# A nanobody against Regulator of microtubule dynamics protein 1

The site on Regulator of microtubule dynamics protein 1, from Apinae, posed a mixed chemical problem. Its helices displayed methionines and leucines, while neighboring loops carried aromatic, amide and charged groups. A binder had to cover the greasy surface without stranding polar groups away from water.

Target sequence: MLQRAMELNPKEPTLMYMLGTWCYQVADLTWYQRKIASVIFGEPPSSSFEEALKYFETAEEIDPNFYSQNLLMLGKTYLKLNQKELATKYLKMALEYPAKNEDDRDAKQEAHKLLKKF

Starting nanobody (VHH): DVQLVESGGGLVQPGGSLRLSCVASGFTFSSYFMGWVRQAPGKGLEWVSYIRSPGLISYADSVEGRFAISRDNAKNTLYLQMNRLKPEDTAVYYCAKEYELILALLGEDVSIAGQGTQVTVSS

Modelled complex:
Amino acid sequence: MLQRAMELNPKEPTLMYMLGTWCYQVADLTWYQRKIASVIFGEPPSSSFEEALKYFETAEEIDPNFYSQNLLMLGKTYLKLNQKELATKYLKMALEYPAKNEDDRDAKQEAHKLLKKF
Amino acid sequence: DVQLVESGGGLVQPGGSLRLSCVASGFTFSSYFMGWVRQAPGKGLEWVSYIRSPGLISYADSVEGRFAISRDNAKNTLYLQMNRLKPEDTAVYYCAKEYELILALLGEDVSIAGQGTQVTVSS
């Protein structure tokens, strides 16, 4: 999926963010949610937090600081991978991102909440 | 039930302008990337533009500089201002939610919820 996305849209950081979000949500499904999905779709969707990380990192590499939600998702994904130092780095970047819109405010609030749990 | 209702298409001469609208319901409009895809006669779907916010917009190369996407989250409405229209812009234009945009960007066939609005650019 990443290779095809890069071939068709090589400099689209927002596409990478959207694909990363999909991977993250699938990876975050509980075992019960996976069983329900397998009944409905015949085969459960699967992904990993490592795959989600590749998308979010690719988005940041293409256009650094383009989207506060991508910084938040980098932080959250590093938390899922038990990489607290990198998670803290990106969560702080999301917290300190200048808020110009509702997405930025939401990312700031979530980053603050996650950092408090450290 | 997701509903997307496109309007604003029509017949226009080359160089003319049209403004498309899409009224959305059945989901939290403000929570998603929204965009436009188009299908020319006998062709597959082609993505045109997407928007999250005024600072996060993208256009296909073929329309950049001529088209302007915007949204009004209070009215659940997506807009596409099309200027300097060319015959190759002739297509049915569909409003697309985030998932359908991803599929179109990947070059996949996708079933779009709306009926679309016809844009015809002809001398």
């Amino acid at each position: 999926m990443l290779q095809r996305a890069m071939e068709l849209n090589p400099k689209e950081p927002t596409l990478m963010y959207m694909l990363g979000t999909w991977c993250y949500q699938v990876a975050d499904l509980t075992w019960y949610q996976r069983k329900i999905a397998s009944v409905i779709f015949g085969e459960p969707p699967s992904s990993s937090f490592e795959e989600a990380l590749k998308y979010f990192e690719t988005a940041e590499e293409i256009d650094p600081n383009f989207y506060s939600q991508n910084l938040l998702m980098l932080g959250k994904t590093y938390l899922k991978l038990n990489q607290k130092e990198l998670a803290t780095k990106y969560l702080k970047m999301a917290l300190e991102y200048p808020a110009k819109n509702e997405d930025d405010r939401d990312a700031k609030q979530e980053a603050h909440k996650l950092l408090k749990k450290f | 039930d997701v509903q997307l209702v496109e309007s604003g298409g029509g017949l226009v001469q080359p160089g003319g302008s049209l403004r498309l609208s899409c009224v959305a319901s059945g989901f939290t409009f403000s929570s998603y990337f929204m965009g436009w895809v188009r299908q020319a006669p006998g062709k597959g779907l082609e993505w045109v533009s997407y928007i999250r916010s005024p600072g996060l917009i993208s256009y296909a190369d073929s329309v950049e500089g001529r088209f302007a996407i915007s949204r009004d989250n209070a009215k659940n409405t997506l807009y596409l201002q099309m200027n300097r229209l060319k015959p190759e812009d002739t297509a049915v234009y569909y409003c697309a939610k985030e998932y359908e945009l991803i599929l179109a960007l990947l070059g996949e066939d996708v079933s779009i919820a709306g009926q679309g609005t016809q844009v015809t650019v002809s001398s």

All structures and effects on binding described here came from computation, with nothing measured experimentally. Numbering is sequential along each chain, without an antibody scheme, and residues belong to the binder unless marked as the target's. In each round, a script made replacements in the incumbent, the best design so far.

## Contacts with the target's loops and central helix

Round 1 combined Y50H, R52Y and L56D. Y50 had hydrogen-bonded to target E12 and touched target T14. R52 had made a salt bridge with target D103 and a hydrogen bond to target Y67, while L56 lay against target F66 and Y67. The combination was predicted to impair binding. No reliable pose emerged, but losing a charge pair and putting a carboxylate beside aromatic rings were plausible costs.

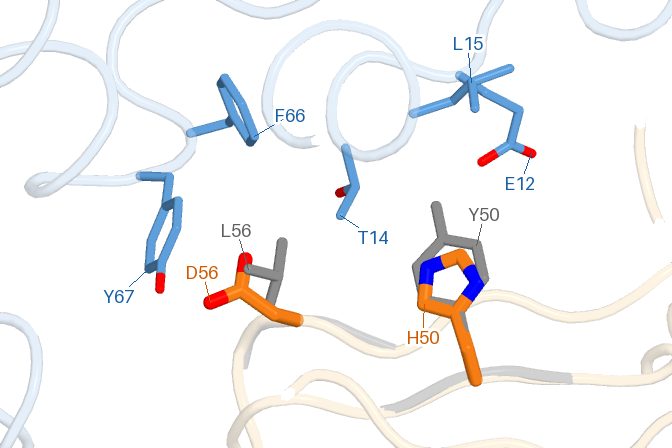
L56D and Y50H laid onto the earlier pose near target E12, T14, L15, F66 and Y67, with old side chains gray, new ones orange and target residues blue. Each close-up shows one of several predicted models, with close polar atoms joined by dashes; the text follows the consensus of the predictions, so the two can differ.

Round 2 tried R52W and L56M, changing the partners of target D103, F66 and Y67. Predicted affinity was lower, and the binder's placement was uncertain. Methionine preserved hydrophobicity, so exchanging a positive charge for a bulky ring seemed the likelier cause.

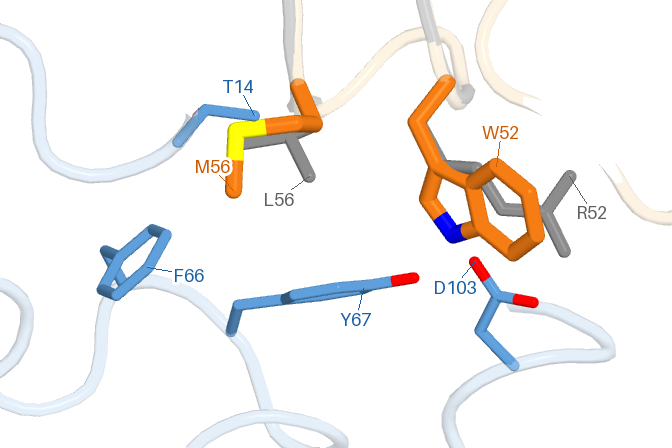
L56M and R52W on the earlier pose, with target T14, F66, Y67 and D103.

Round 3 paired L56Y, beside target F66 and Y67, with I102F, where isoleucine had rested on target M18 and L19. The modelled interaction got weaker. Either ring may have been too bulky, though no dependable structure showed this.

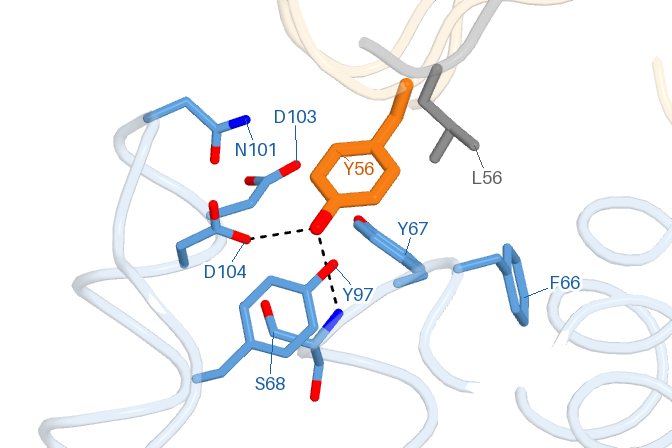
L56Y among target F66, Y67, S68, Y97, N101, D103 and D104.

Round 4 introduced R52N, S53N and E98I. R52 had engaged target Y67 and D103, S53 had grazed target N101, and E98 had leaned on target M18. These replacements were expected to reduce affinity. The pose was unresolved, and the missing positive charge was again one suspect.

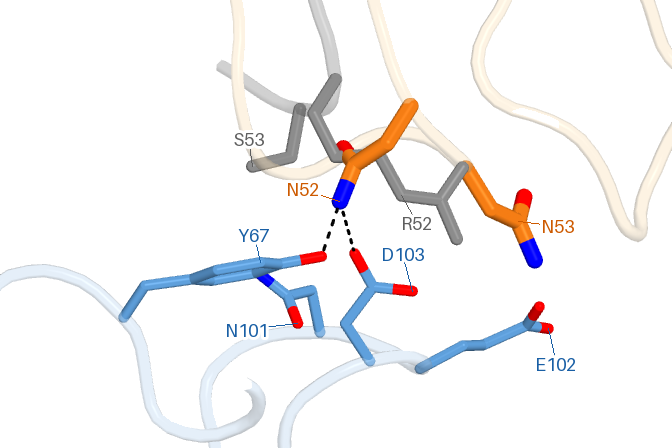
R52N and S53N beside target Y67, N101, E102 and D103.

Round 5 made G55E, at a glycine with no lasting target contact, and I102L, against target M18 and L19. The pair was predicted to improve binding and was carried forward. E55 lay against target K100 and hydrogen-bonded to target N101, while L102 kept the isoleucine's partners. Hydrogen bonds also appeared from W47 to target N9 and from Y50 to target T14. Glutamate's reach offered an explanation, but neither replacement was tested alone.

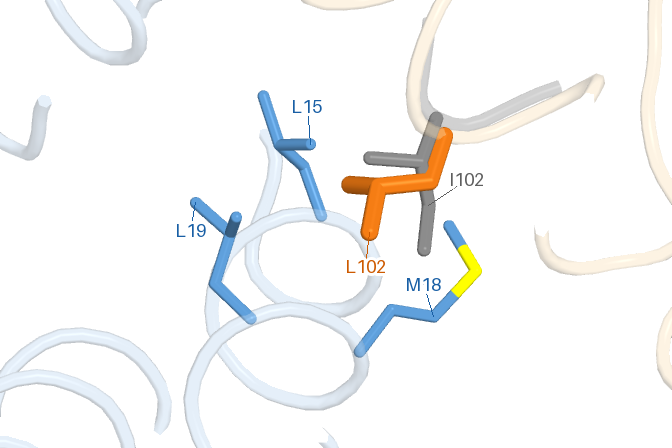
I102L with target L15, M18 and L19.

## Around the target's charged side chains

Round 6 brought R52E and E108I to residues that had formed salt bridges with target D103 and R4, respectively. Predicted affinity was much lower. No trustworthy pose remained, plausibly because both charge pairs were removed and E52 would repel target D103.

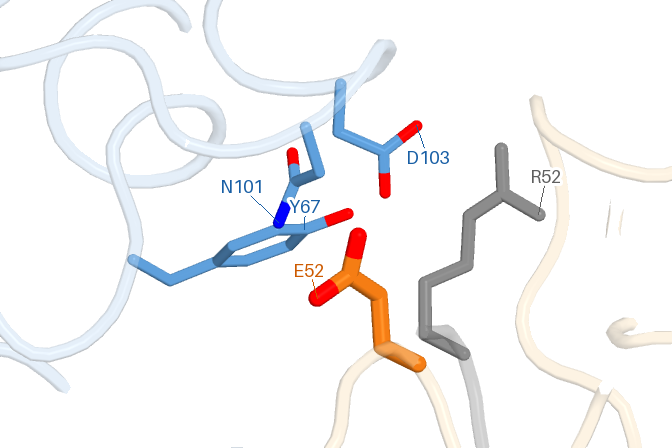
R52E near target Y67, N101 and D103.

In round 7, S53R and S58D replaced serines hydrogen-bonded to target N101 and E12, respectively. They were predicted to diminish binding sharply. The complex could not be placed with confidence; D58 may have repelled target E12, or arginine may have crowded the loop around target N101.

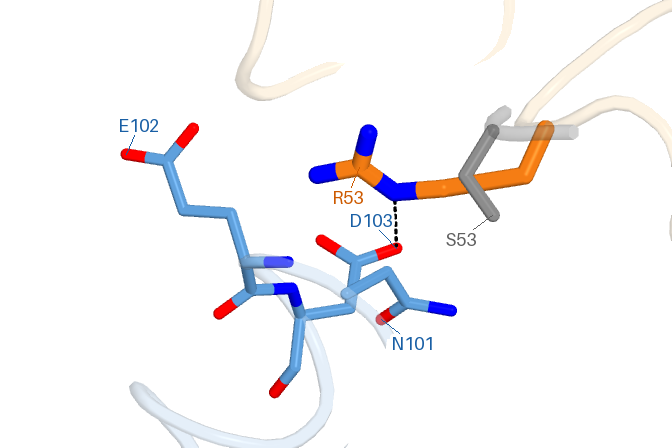
S53R beside target N101, E102 and D103.

Round 8 combined Y50F, L56D and S58R. Y50 had hydrogen-bonded to target E12 and T14, L56 had covered target F66 and Y67, and S58 had also bonded to target E12. The modelled interaction got far weaker, with no settled geometry. Removing two hydroxyls while charging a hydrophobic contact probably outweighed any attraction between R58 and target E12.

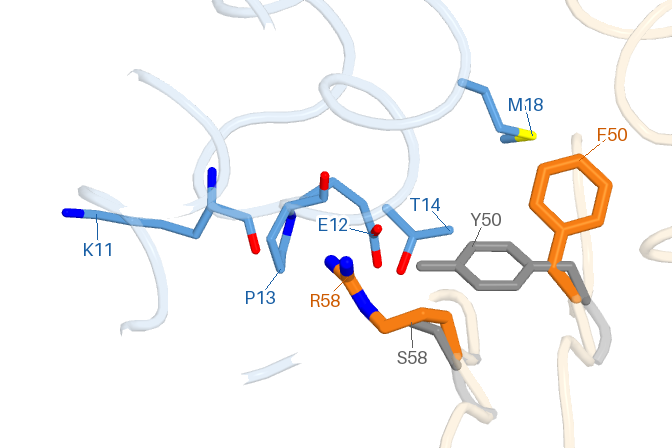
Y50F and S58R on the earlier pose, with target K11, E12, P13, T14 and M18.

## The hydrophobic face and its rim

Round 9 joined L56D with L102M, changing the leucines on target F66 and Y67 and on target M18 and L19. This was expected to reduce affinity greatly. No credible pose was found. Every variant containing L56D had fared poorly, suggesting that the aromatic patch disfavored a carboxylate, although other replacements always accompanied it.

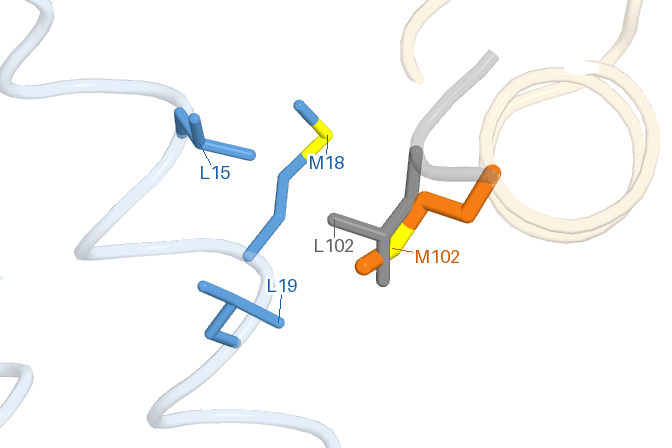
L102M on the earlier pose, beside target L15, M18 and L19.

Round 10 tested F33W and E55V. F33 had nestled among target T14, Y17, M18 and Y67, and E55 had met target K100 and N101. The pair was predicted to impair binding severely. With the arrangement uncertain, two readings remained: tryptophan overfilled a snug space, or valine forfeited a useful hydrogen bond.

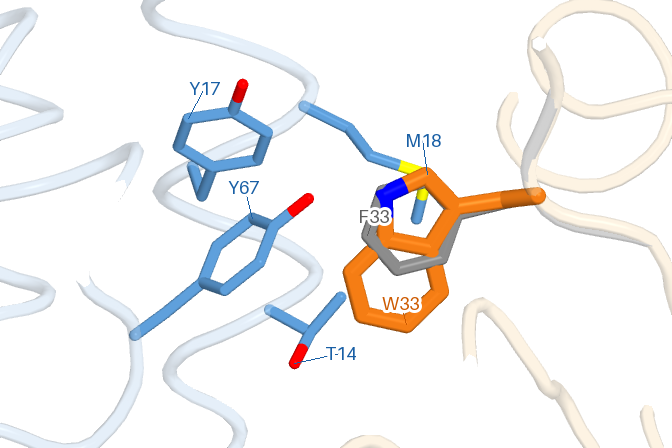
F33W on the earlier pose, among target T14, Y17, M18 and Y67.

Round 11 made Y50F, E55S and L106F. Y50 had bonded to target E12 and T14, E55 had reached target K100 and N101, and the L106 side chain had touched target A5, L15 and L19. Predicted affinity was lower. F50 contacted target T14 and M18 without hydrogen bonds, and S55 only brushed target N101. F106 kept the backbone bond to target R4 and lay against target R4, A5, L8 and L19. W47 gained packing against target N9, but the L105 backbone bond to that residue and the E108 salt bridge to target R4 disappeared. The new packing apparently did not repay the polar losses.

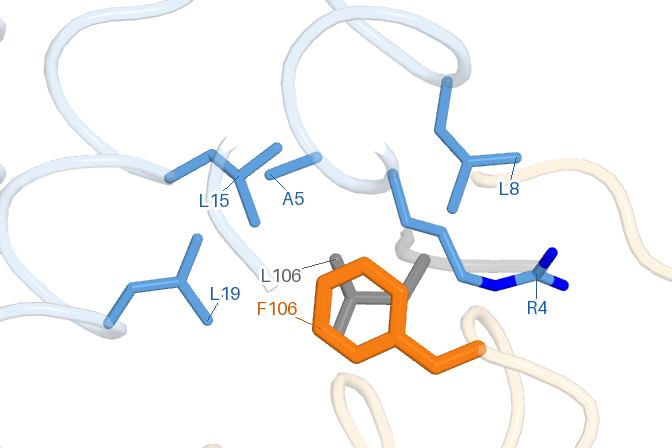
L106F with target R4, A5, L8, L15 and L19.

## The flanks at target E12 and D103

Round 12 introduced S31K, R52K and S58N. S31 had lacked a stable target contact, R52 had paired with target D103, and S58 had bonded to target E12. The set was predicted to boost binding and became the incumbent. K52 and N58 preserved those interactions, K31 found no steady partner, and W47 lost its hydrogen bond to target N9. The contacts did not explain the gain.

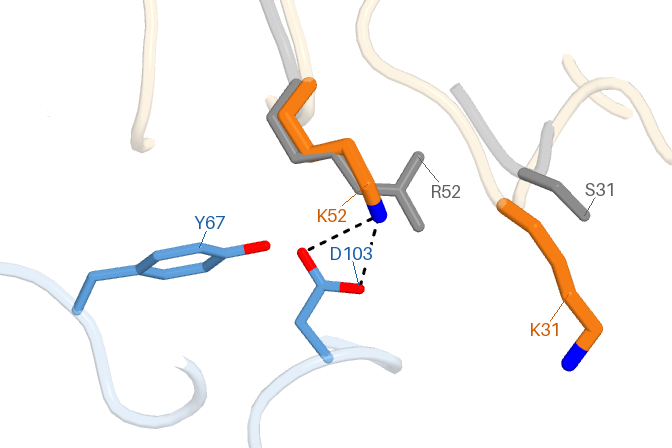
R52K and S31K, shown with target Y67 and D103.

Round 13 tried Y50E, N58E and E108G. Both Y50 and N58 had hydrogen-bonded to target E12, and E108 had paired with target R4. The modelled interaction became much weaker. No pose was well supported, but two new carboxylates facing target E12 probably repelled it, and glycine could not form the salt bridge.

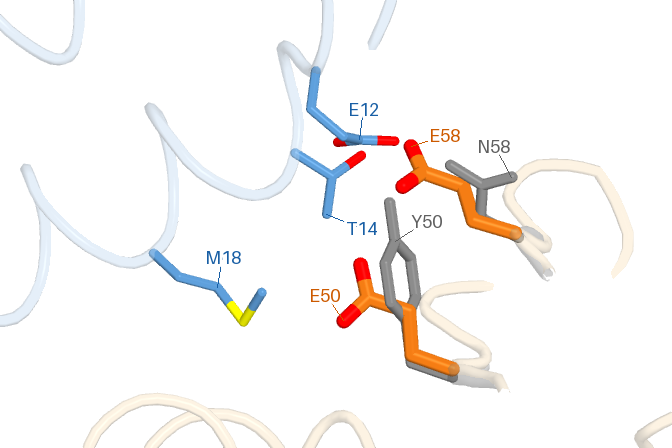
Y50E and N58E on the earlier pose, near target E12, T14 and M18.

Round 14 paired S53N with L105M. S53 had only skimmed target N101, while L105 had touched target L15 and bonded through its backbone to target N9. Predicted affinity was higher, and both replacements were kept. N53 rested on target N101 and hydrogen-bonded to target D103. M105 retained the leucine's contacts and added target E12, and L56 regained contact with target F66. Slightly longer reach on either flank may have helped.

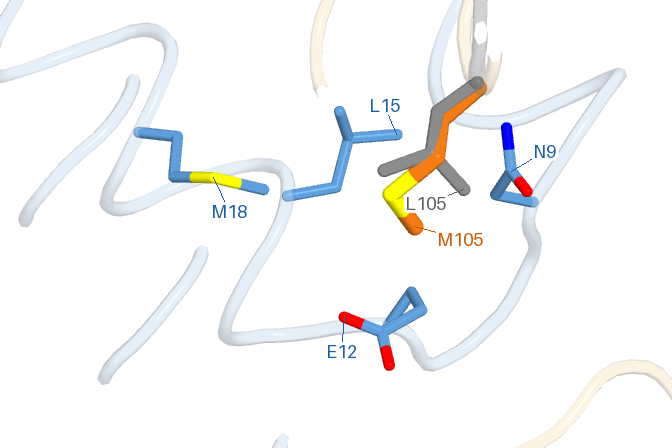
L105M among target N9, E12, L15 and M18.

Round 15 applied N53S and D109S. N53 had contacted target N101 and D103, whereas D109 had no persistent partner. Predicted affinity was essentially unchanged, so the incumbent stayed. S53 hydrogen-bonded to target N101, perhaps offsetting the lost bond to target D103.

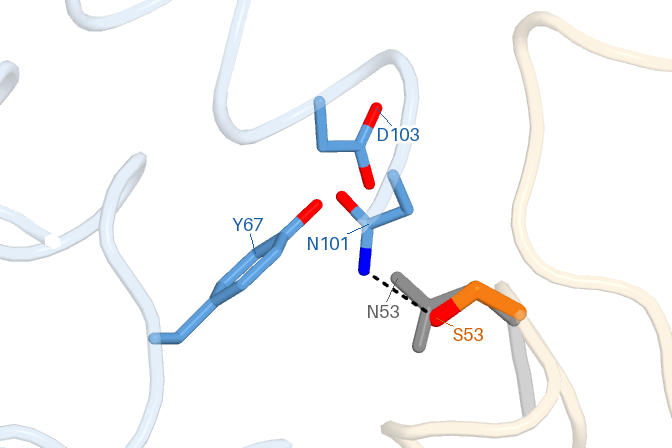
N53S near target Y67, N101 and D103.

Round 16 combined N53T, at that same asparagine, with L102D, where leucine had covered target M18 and L19. The modelled interaction was about as strong as before, and neither replacement was adopted. T53 touched target N101 and D103, and D102 touched target L15 and M18. L56 gained target T14, while L106 lost target L15 and L19. The contacts left it unclear why a charge was tolerated on this greasy surface.

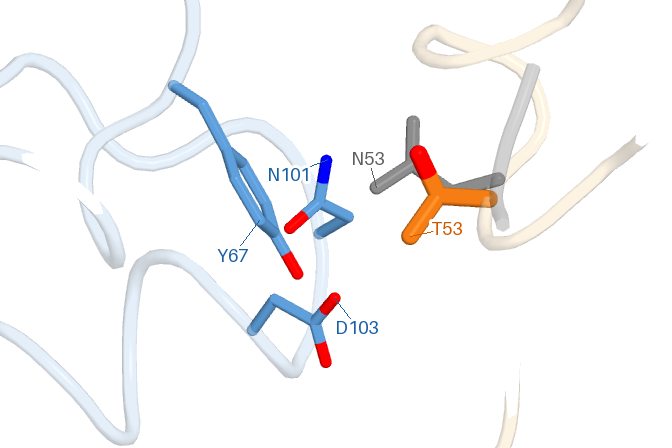
N53T beside target Y67, N101 and D103.

## The whole interface

The best design came from round 14 and carried S31K, R52K, S53N, G55E, S58N, I102L and L105M. Its predicted affinity was far higher than the starting nanobody's, and its interface was modelled with moderate confidence.

Final sequence: DVQLVESGGGLVQPGGSLRLSCVASGFTFSKYFMGWVRQAPGKGLEWVSYIKNPELINYADSVEGRFAISRDNAKNTLYLQMNRLKPEDTAVYYCAKEYELLLAMLGEDVSIAGQGTQVTVSS

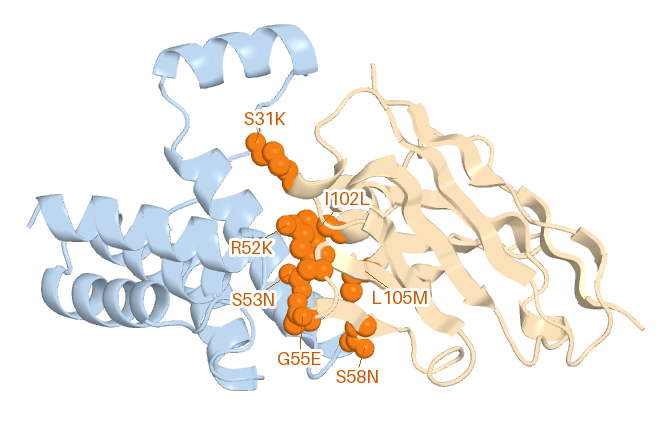
The final complex, with the target pale blue, the binder pale orange and side chains that differ from the start as orange spheres.

Because replacements always came in groups, the preferences at single positions remained inferences. The predictions favored a hydrophobic center of moderately sized side chains: F33 among target T14, Y17, M18 and Y67, L56 on target F66 and Y67, and M105 and L106 around target L15, with backbone bonds to target N9 and R4.

Around that center, they favored matched polar partners: lysine or arginine at 52 for target D103, tyrosine at 50 and a small neutral hydrogen-bond donor at 58 for target E12, glutamate at 55 for target K100 and N101, and glutamate at 108 for target R4. Position 53 accepted serine, asparagine or threonine, and position 102 tolerated aspartate as well as leucine. The predictions argued against acids facing target E12, D103 or the aromatic patch, against larger rings at 33 or 56, and against giving up the hydroxyl at 50 or the positive charge at 52.